The starting design is a 94-residue minibinder intended for subunit IIB of a PTS sugar transporter from Clostridium. It does not settle into any reliable position on the target. None of these binders has been made or assayed, and all structures and binding effects are predictions.

Target: MKILFICCAGMSSSLVVKKLEDYIDTLKSSNTTNLNLTIEAIPLDKFRNVKDDYDIILLAPQIAYKLKEFKKLISDKNKSIPVSIIKGLDYGLLRVDNILSSALLLIKESKELNSKVF

Starting design: DDDEDEKKDKKKLLKLALDIIKKKGFLDEEQLKVIKELLTYFEDELDDGELSDDIIDIFFEIIDEFMELLKDKGHIDDYEKLKKKKKKLKKKRK

The two are predicted to dock like this:
Amino acid sequence: MKILFICCAGMSSSLVVKKLEDYIDTLKSSNTTNLNLTIEAIPLDKFRNVKDDYDIILLAPQIAYKLKEFKKLISDKNKSIPVSIIKGLDYGLLRVDNILSSALLLIKESKELNSKVF
Amino acid sequence: DDDEDEKKDKKKLLKLALDIIKKKGFLDEEQLKVIKELLTYFEDELDDGELSDDIIDIFFEIIDEFMELLKDKGHIDDYEKLKKKKKKLKKKRK
Repeated sequence: MKILFICCAGMSSSLVVKKLEDYIDTLKSSNTTNLNLTIEAIPLDKFRNVKDDYDIILLAPQIAYKLKEFKKLISDKNKSIPVSIIKGLDYGLLRVDNILSSALLLIKESKELNSKVF
Repeated sequence: DDDEDEKKDKKKLLKLALDIIKKKGFLDEEQLKVIKELLTYFEDELDDGELSDDIIDIFFEIIDEFMELLKDKGHIDDYEKLKKKKKKLKKKRK
């Protein structure tokens, strides 16, 4: 399971990613999940060159106004990956448990929808 | 009573909220760094005049969460100060 985080370049995005990675490592160490869960962070301008598949794409709140343009880029790549904007305060207060829980729920809902398609 | 006055009032609210949160000392250094960077970003977007409904919604969500944090920590005077300014901004909203 692979999460893509799209950010503005800056120190805060590195802190958010590091906190998310640490939280994921904590979940793996506690033996509470068997998920092969990874996160990758890239700036928005590098997304056009990405060839990999992801289970979800998370947008930093600073680029929320770009959501429509970003969904067009995904559609142009002929993919149907769920896209979500991280809540500003979850991002700002480093509430990475909320960020991850919301992402995992959206991945589950997306997979359930795809399995019901005729 | 133009968009410029509304921008100034929003910037004042952001600065007030940040000043209160910083002085209370209940955010760690990493949280302060991220919040300052995020609020600086919103301040710059207000100056450029490219405010979308999405950015305005995020702005008020941040203010609401600060208000609840102050209330939960027992800083009722600060909570009421922010509530009053937020109410004035919502009355001016077009």

Each step edits the working design, the best binder so far. Residues belong to the binder unless identified as the target's.

## Step 1: Position 65

Glu65→Gln makes no appreciable predicted difference. The edit removes a negative charge from helix 3 while preserving side-chain size, but the binder's placement remains uncertain. Glu65 stays.

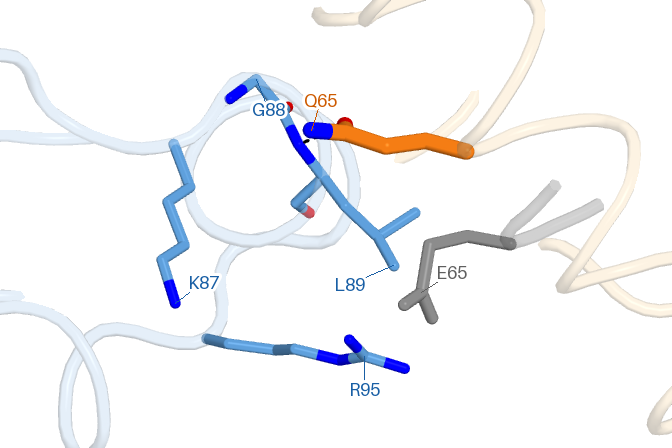
Glu65→Gln near target Lys87, Gly88, Leu89 and Arg95, with the old side chain gray, the new one orange and target residues blue. Each close-up shows one of several predicted models, with close polar atoms joined by dashes; some don't hold up in repeat predictions, and the text doesn't count them.

## Step 2: Position 54

The predicted effect of Asp54→Glu is neutral. The longer acid on helix 3 just reaches target Ala64, apparently too slight a contact to matter, and is not kept.

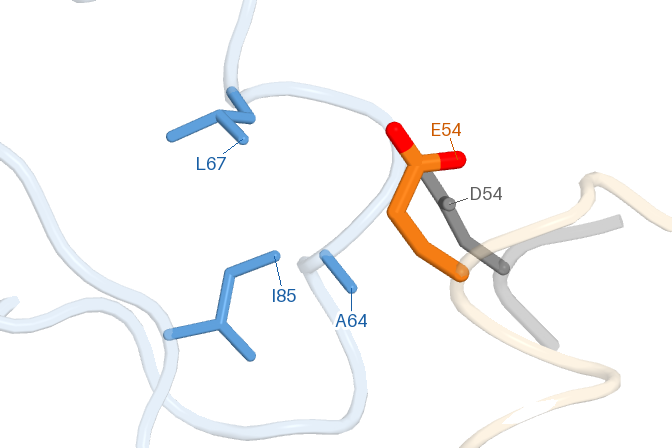
Asp54→Glu with target Ala64, Leu67 and Ile85.

## Step 3: Position 37

Glu37→Ala leaves predicted binding about level. Trimming this helix 2 acid to a methyl group leaves the binder without a defined position, and Glu37 is retained.

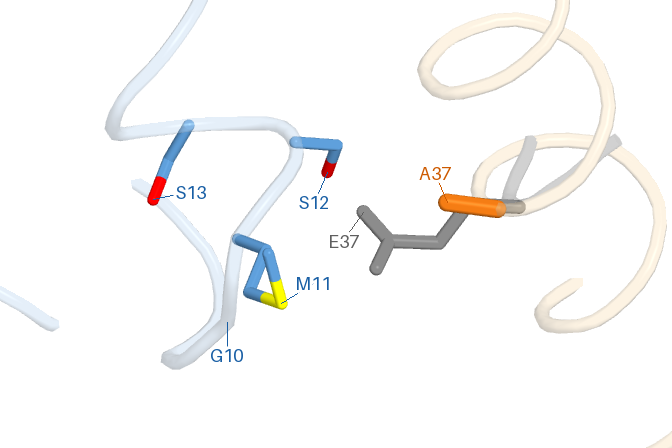
Glu37→Ala with target Gly10, Met11, Ser12 and Ser13.

## Step 4: Position 37

Glu37→Thr gives a predicted loss and is dropped. Neither version docks reliably, so contacts offer no explanation. Threonine's branched side chain generally suits helices less well than glutamate or alanine, which may contribute.

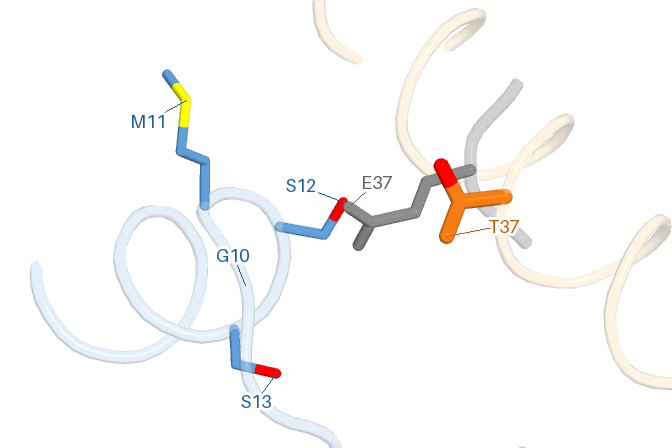
Glu37→Thr with target Gly10, Met11, Ser12 and Ser13.

## Step 5: Position 38

With Leu38→Lys, the prediction hardly moves. A positive charge replaces a hydrophobic group on helix 2, but placement stays unresolved, so this says little about what an assembled interface would tolerate. Leu38 remains.

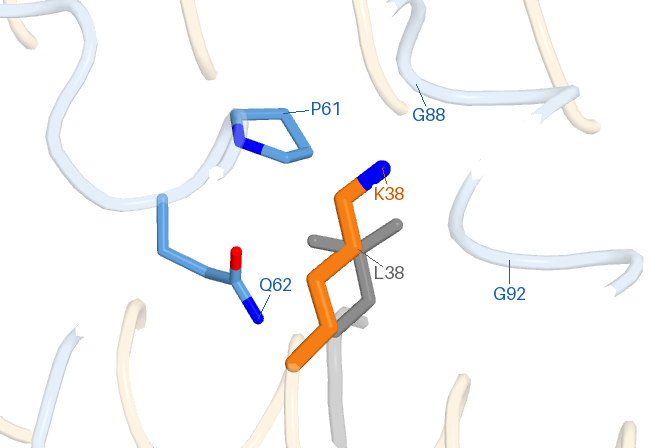
Leu38→Lys with target Pro61, Gln62, Gly88 and Gly92.

## Step 6: Position 30

Glu30→Gln brings neither a predicted gain nor a loss. Neutralizing this helix 2 acid does not help the binder find a site, and the edit is set aside.

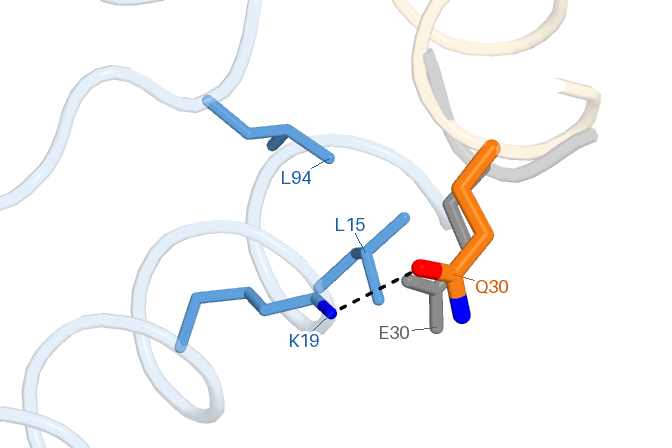
Glu30→Gln with target Leu15, Lys19 and Leu94.

## Step 7: Positions 30, 35 and 38

For Glu30→Gln + Ile35→Tyr + Leu38→Lys, the predicted effect is negative. The binder still lacks a dependable position. Gln30 and Lys38 are each neutral alone, which casts suspicion on the bulky Tyr35, although the combination itself could be responsible. None of these helix 2 edits is kept.

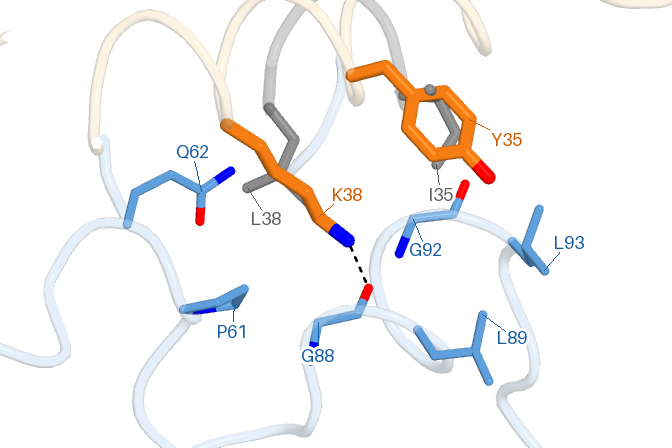
Leu38→Lys and Ile35→Tyr with target Pro61, Gln62, Gly88, Leu89, Gly92 and Leu93.

## Step 8: Position 66

Phe66→Met is neutral in the prediction. The flexible methionine on helix 3 grazes target Leu89, a chemically compatible partner, without evident benefit. Phe66 stays.

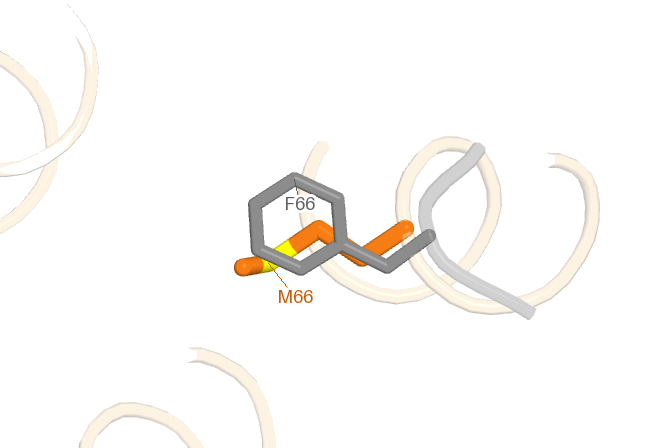
Phe66→Met, with the old binder overlaid on the new pose and no target residue close enough to draw.

## Step 9: Position 52

No clear predicted change follows Ser52→Thr. The added methyl group lies in a loop, where threonine makes no lasting contact with the target. The working design is still the starting sequence.

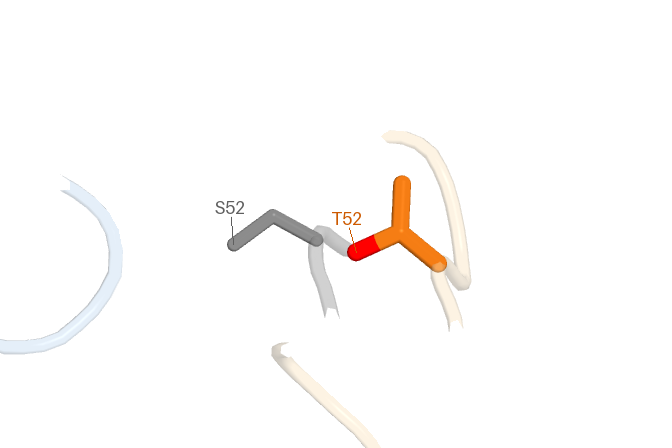
Ser52→Thr, with the old binder superimposed on the new pose and no target residue nearby.

## Step 10: Position 69

Leu69→Tyr produces a predicted gain and enters the working design. The previously unplaced binder now has a defined position, with Tyr69 of helix 3 resting against target Leu89 and Leu93. The broad aromatic ring plausibly covers these leucines better than the smaller leucine side chain can, providing a hydrophobic anchor.

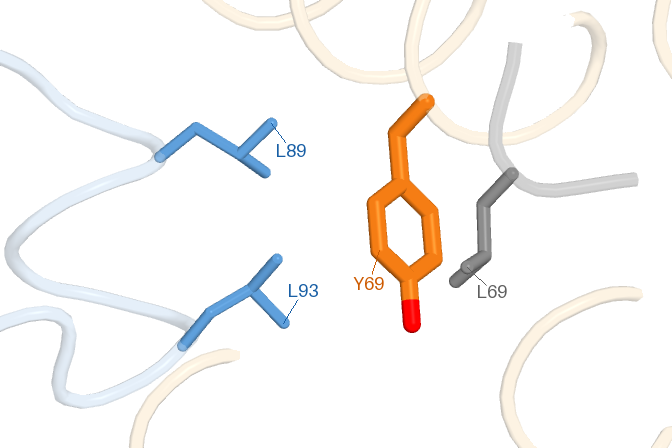
Leu69→Tyr with target Leu89 and Leu93.

## Step 11: Positions 35, 58 and 65

A predicted loss follows Ile35→Leu + Ile58→Glu + Glu65→Leu, and the set is discarded. In the working design, Ile35 lies against target Gly92 and Ile58 against target Ala64, while Glu65 touches target Leu89 and hydrogen-bonds to its backbone. After the edits, the binder's position is again uncertain. Leucine's side chain cannot hydrogen-bond, Glu58 brings charge to a nonpolar contact, and Leu35 changes the branching, but their effects cannot be separated.

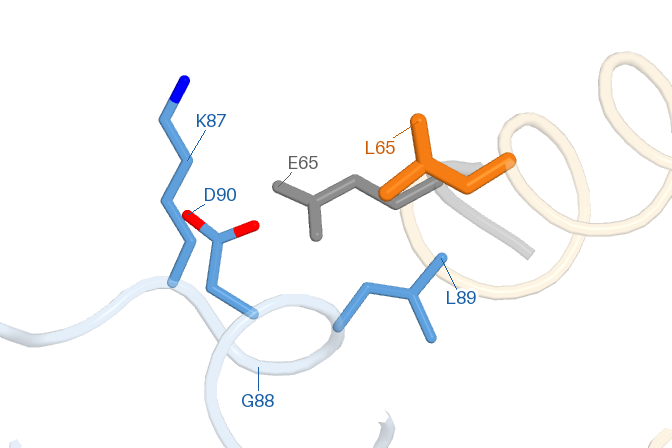
Glu65→Leu with target Lys87, Gly88, Leu89 and Asp90.

## Step 12: Position 80

Glu80→Lys has little predicted effect and is not adopted. Neither side chain on helix 4 engages the target, which fits the indifference to charge reversal. Elsewhere, Phe66 loses contact with target Leu89 at no apparent cost.

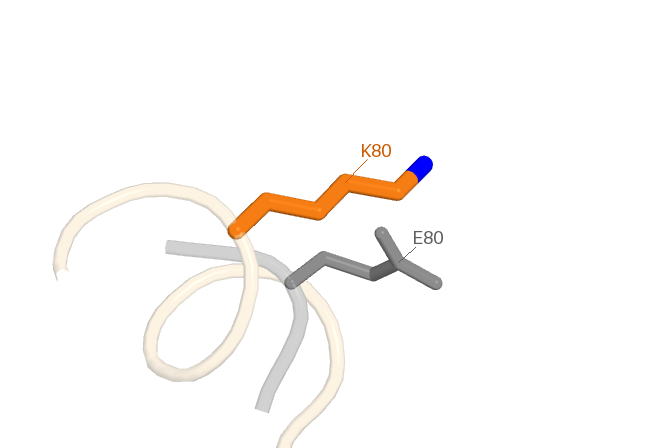
Glu80→Lys, with no target residue close enough to draw.

## Step 13: Position 35

The predicted effect of Ile35→Gln is negative. Isoleucine fits against target Gly92, whereas the glutamine variant has no reliable placement. Glycine leaves the target's helix surface exposed, and a compact hydrophobic group probably covers it better than a flexible amide. Ile35 is retained.

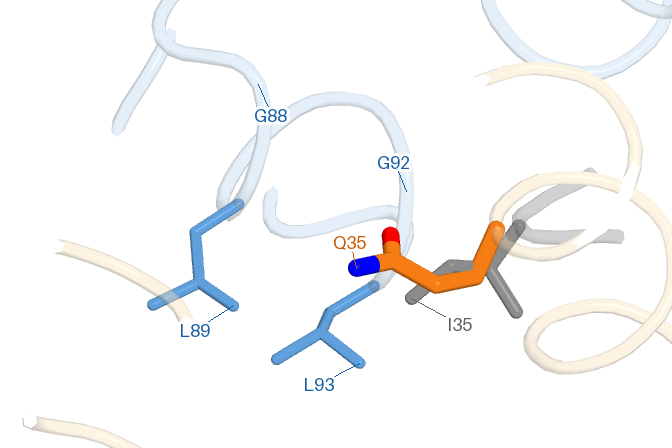
Ile35→Gln with target Gly88, Leu89, Gly92 and Leu93.

## Step 14: Position 58

Ile58→Asn yields a predicted gain and is carried forward. Asparagine preserves isoleucine's contact with target Ala64 and adds hydrogen bonds to the backbone of target Pro61 and Gln62. A short, neutral amide appears well matched to this loop's exposed backbone.

The surrounding interface also shifts. Tyr41 meets target Cys8, Phe42 meets target Gln62, and Ile62 moves from target Gly88 to Pro61. Tyr41 gives up its hydrogen bond to the backbone of target Gln62, and Glu65 its nonpolar contact with target Leu89, so the gain may reflect the whole adjustment.

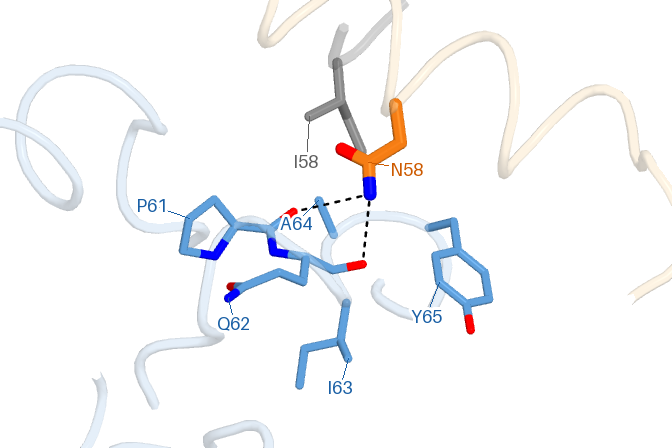
Ile58→Asn with target Pro61, Gln62, Ile63, Ala64 and Tyr65.

## Step 15: Position 30

Glu30→Tyr leaves the prediction essentially unchanged. Glutamate touches target Leu15 and forms a salt bridge with target Lys19, while tyrosine keeps only the leucine contact. Either the ring compensates or the salt bridge contributes little. Glu30 stays.

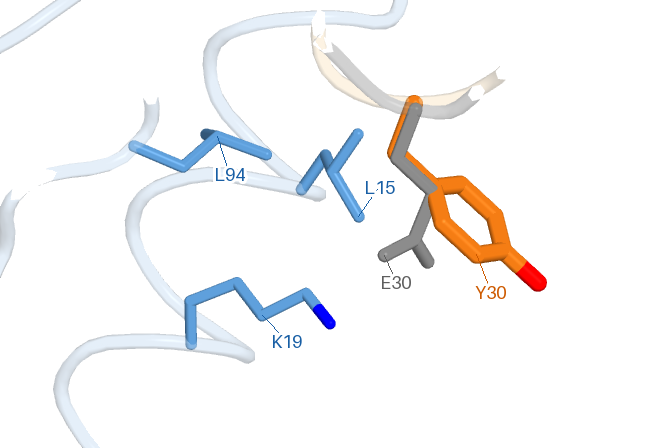
Glu30→Tyr with target Leu15, Lys19 and Leu94.

## Step 16: Position 55

For Ile55→Gln the predicted effect is positive, and the edit joins the working design. Both side chains on helix 3 lie against target Tyr65, and Phe42 loses its close fit with target Gln62, so the contacts do not explain the gain. Glutamine may suit a partly exposed site, touching the ring while offering its amide to water.

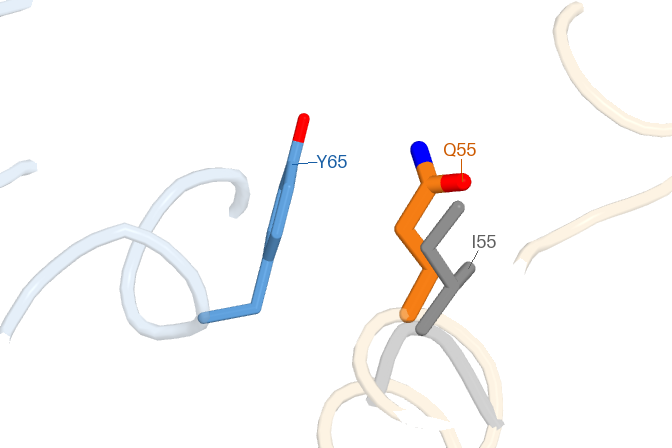
Ile55→Gln with target Tyr65.

## Step 17: Positions 9, 17 and 79

Together, Asp9→Glu + Ala17→Leu + Tyr79→Ala give a predicted gain, and all are kept. Positions 9 and 17 on helix 1 and position 79 on helix 4 make no sustained target contact before or after. Better helix formation or internal packing is a possible cause, but no single edit can be credited.

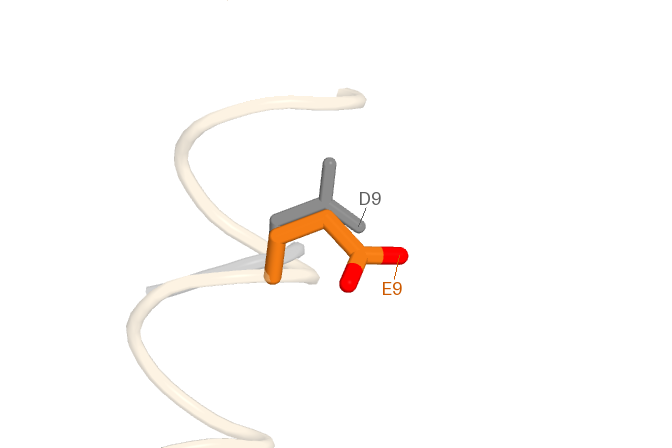
Asp9→Glu, with no target residue close enough to draw.

## Step 18: Position 42

Phe42→Leu is a predicted gain and is adopted. The helix 2 phenylalanine only brushes target Gln62, and leucine does not engage the target. Asp54 also loses contact with target Tyr65, and Asn58 loses its hydrogen bond to the backbone of target Gln62. These losses do not account for an improvement, though the smaller side chain may let the binder's helices fit together better.

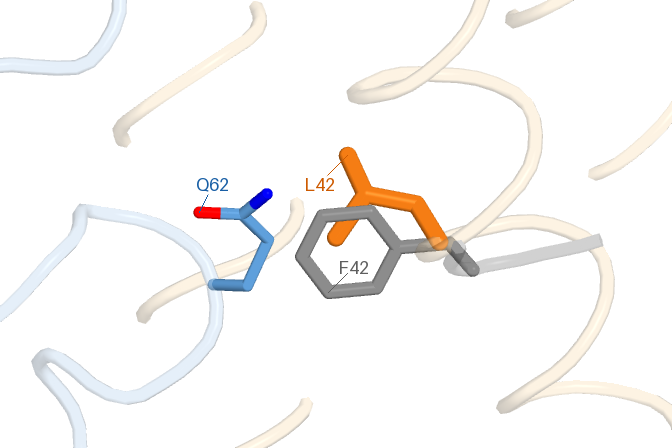
Phe42→Leu with target Gln62.

## Step 19: Position 45

Glu45→Ile results in a predicted loss and is rejected. Both side chains on helix 2 only skim target Gln62 and Tyr65, leaving no clear explanation in the contacts. Isoleucine may place hydrophobic surface where there is too little to bury it against.

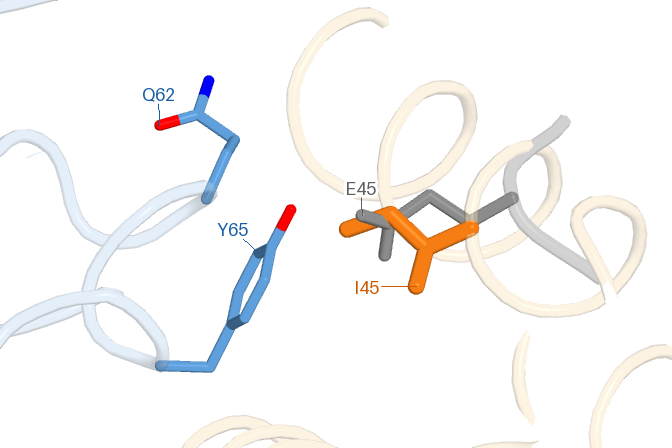
Glu45→Ile with target Gln62 and Tyr65.

## The final design

The best design is the one from step 18, carrying Asp9→Glu + Ala17→Leu + Phe42→Leu + Ile55→Gln + Ile58→Asn + Leu69→Tyr + Tyr79→Ala. Its predicted gain over the start is large, and its interface, built mainly from helices 2 and 3, is modelled with confidence.

Final design: DDDEDEKKEKKKLLKLLLDIIKKKGFLDEEQLKVIKELLTYLEDELDDGELSDDQIDNFFEIIDEFMEYLKDKGHIDDAEKLKKKKKKLKKKRK

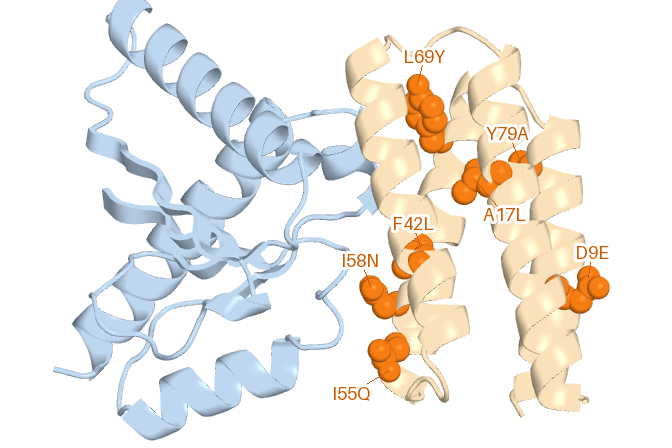
The whole final complex, with the target pale blue, the binder pale orange and side chains that differ from the start as orange spheres.

## What the target wants

The predictions favor hydrophobic cover over the target helix spanning Gly88 to Leu93. Aromatic Tyr69 lies across target Leu89 and Leu93, and Ile35 covers target Gly92; these are the best-supported nonpolar choices. Phe66 joins them at target Gly88 and Leu89, and Leu27 at target Leu93. Nearby, Val34 meets target Ser12, Tyr91, Gly92 and Leu94, Leu38 and Ile62 meet target Pro61, and Tyr41 meets target Cys8 and Gln62.

Around this patch, the models favor polar groups that reach exposed backbone. Asn58 bonds to target Pro61, Glu65 to target Gly88 and Leu89, and Gln31 to target Leu93. Glu37 bonds to the backbone of target Met11 and Ser12 and to the serine side chain. Of these, only Asn58 is supported by a single edit made in a docked design. At the edges, glutamine is preferred to isoleucine against target Tyr65, while the salt bridge from Glu30 to target Lys19 appears replaceable.

The predictions argue against glutamine at position 35, threonine at 37, isoleucine at 45 and replacing Ile35, Ile58 and Glu65 together with leucine, glutamate and leucine. They also favor attention to the binder's own fold, since Leu42 and the combined edits on helices 1 and 4 improve predicted binding without adding target contacts.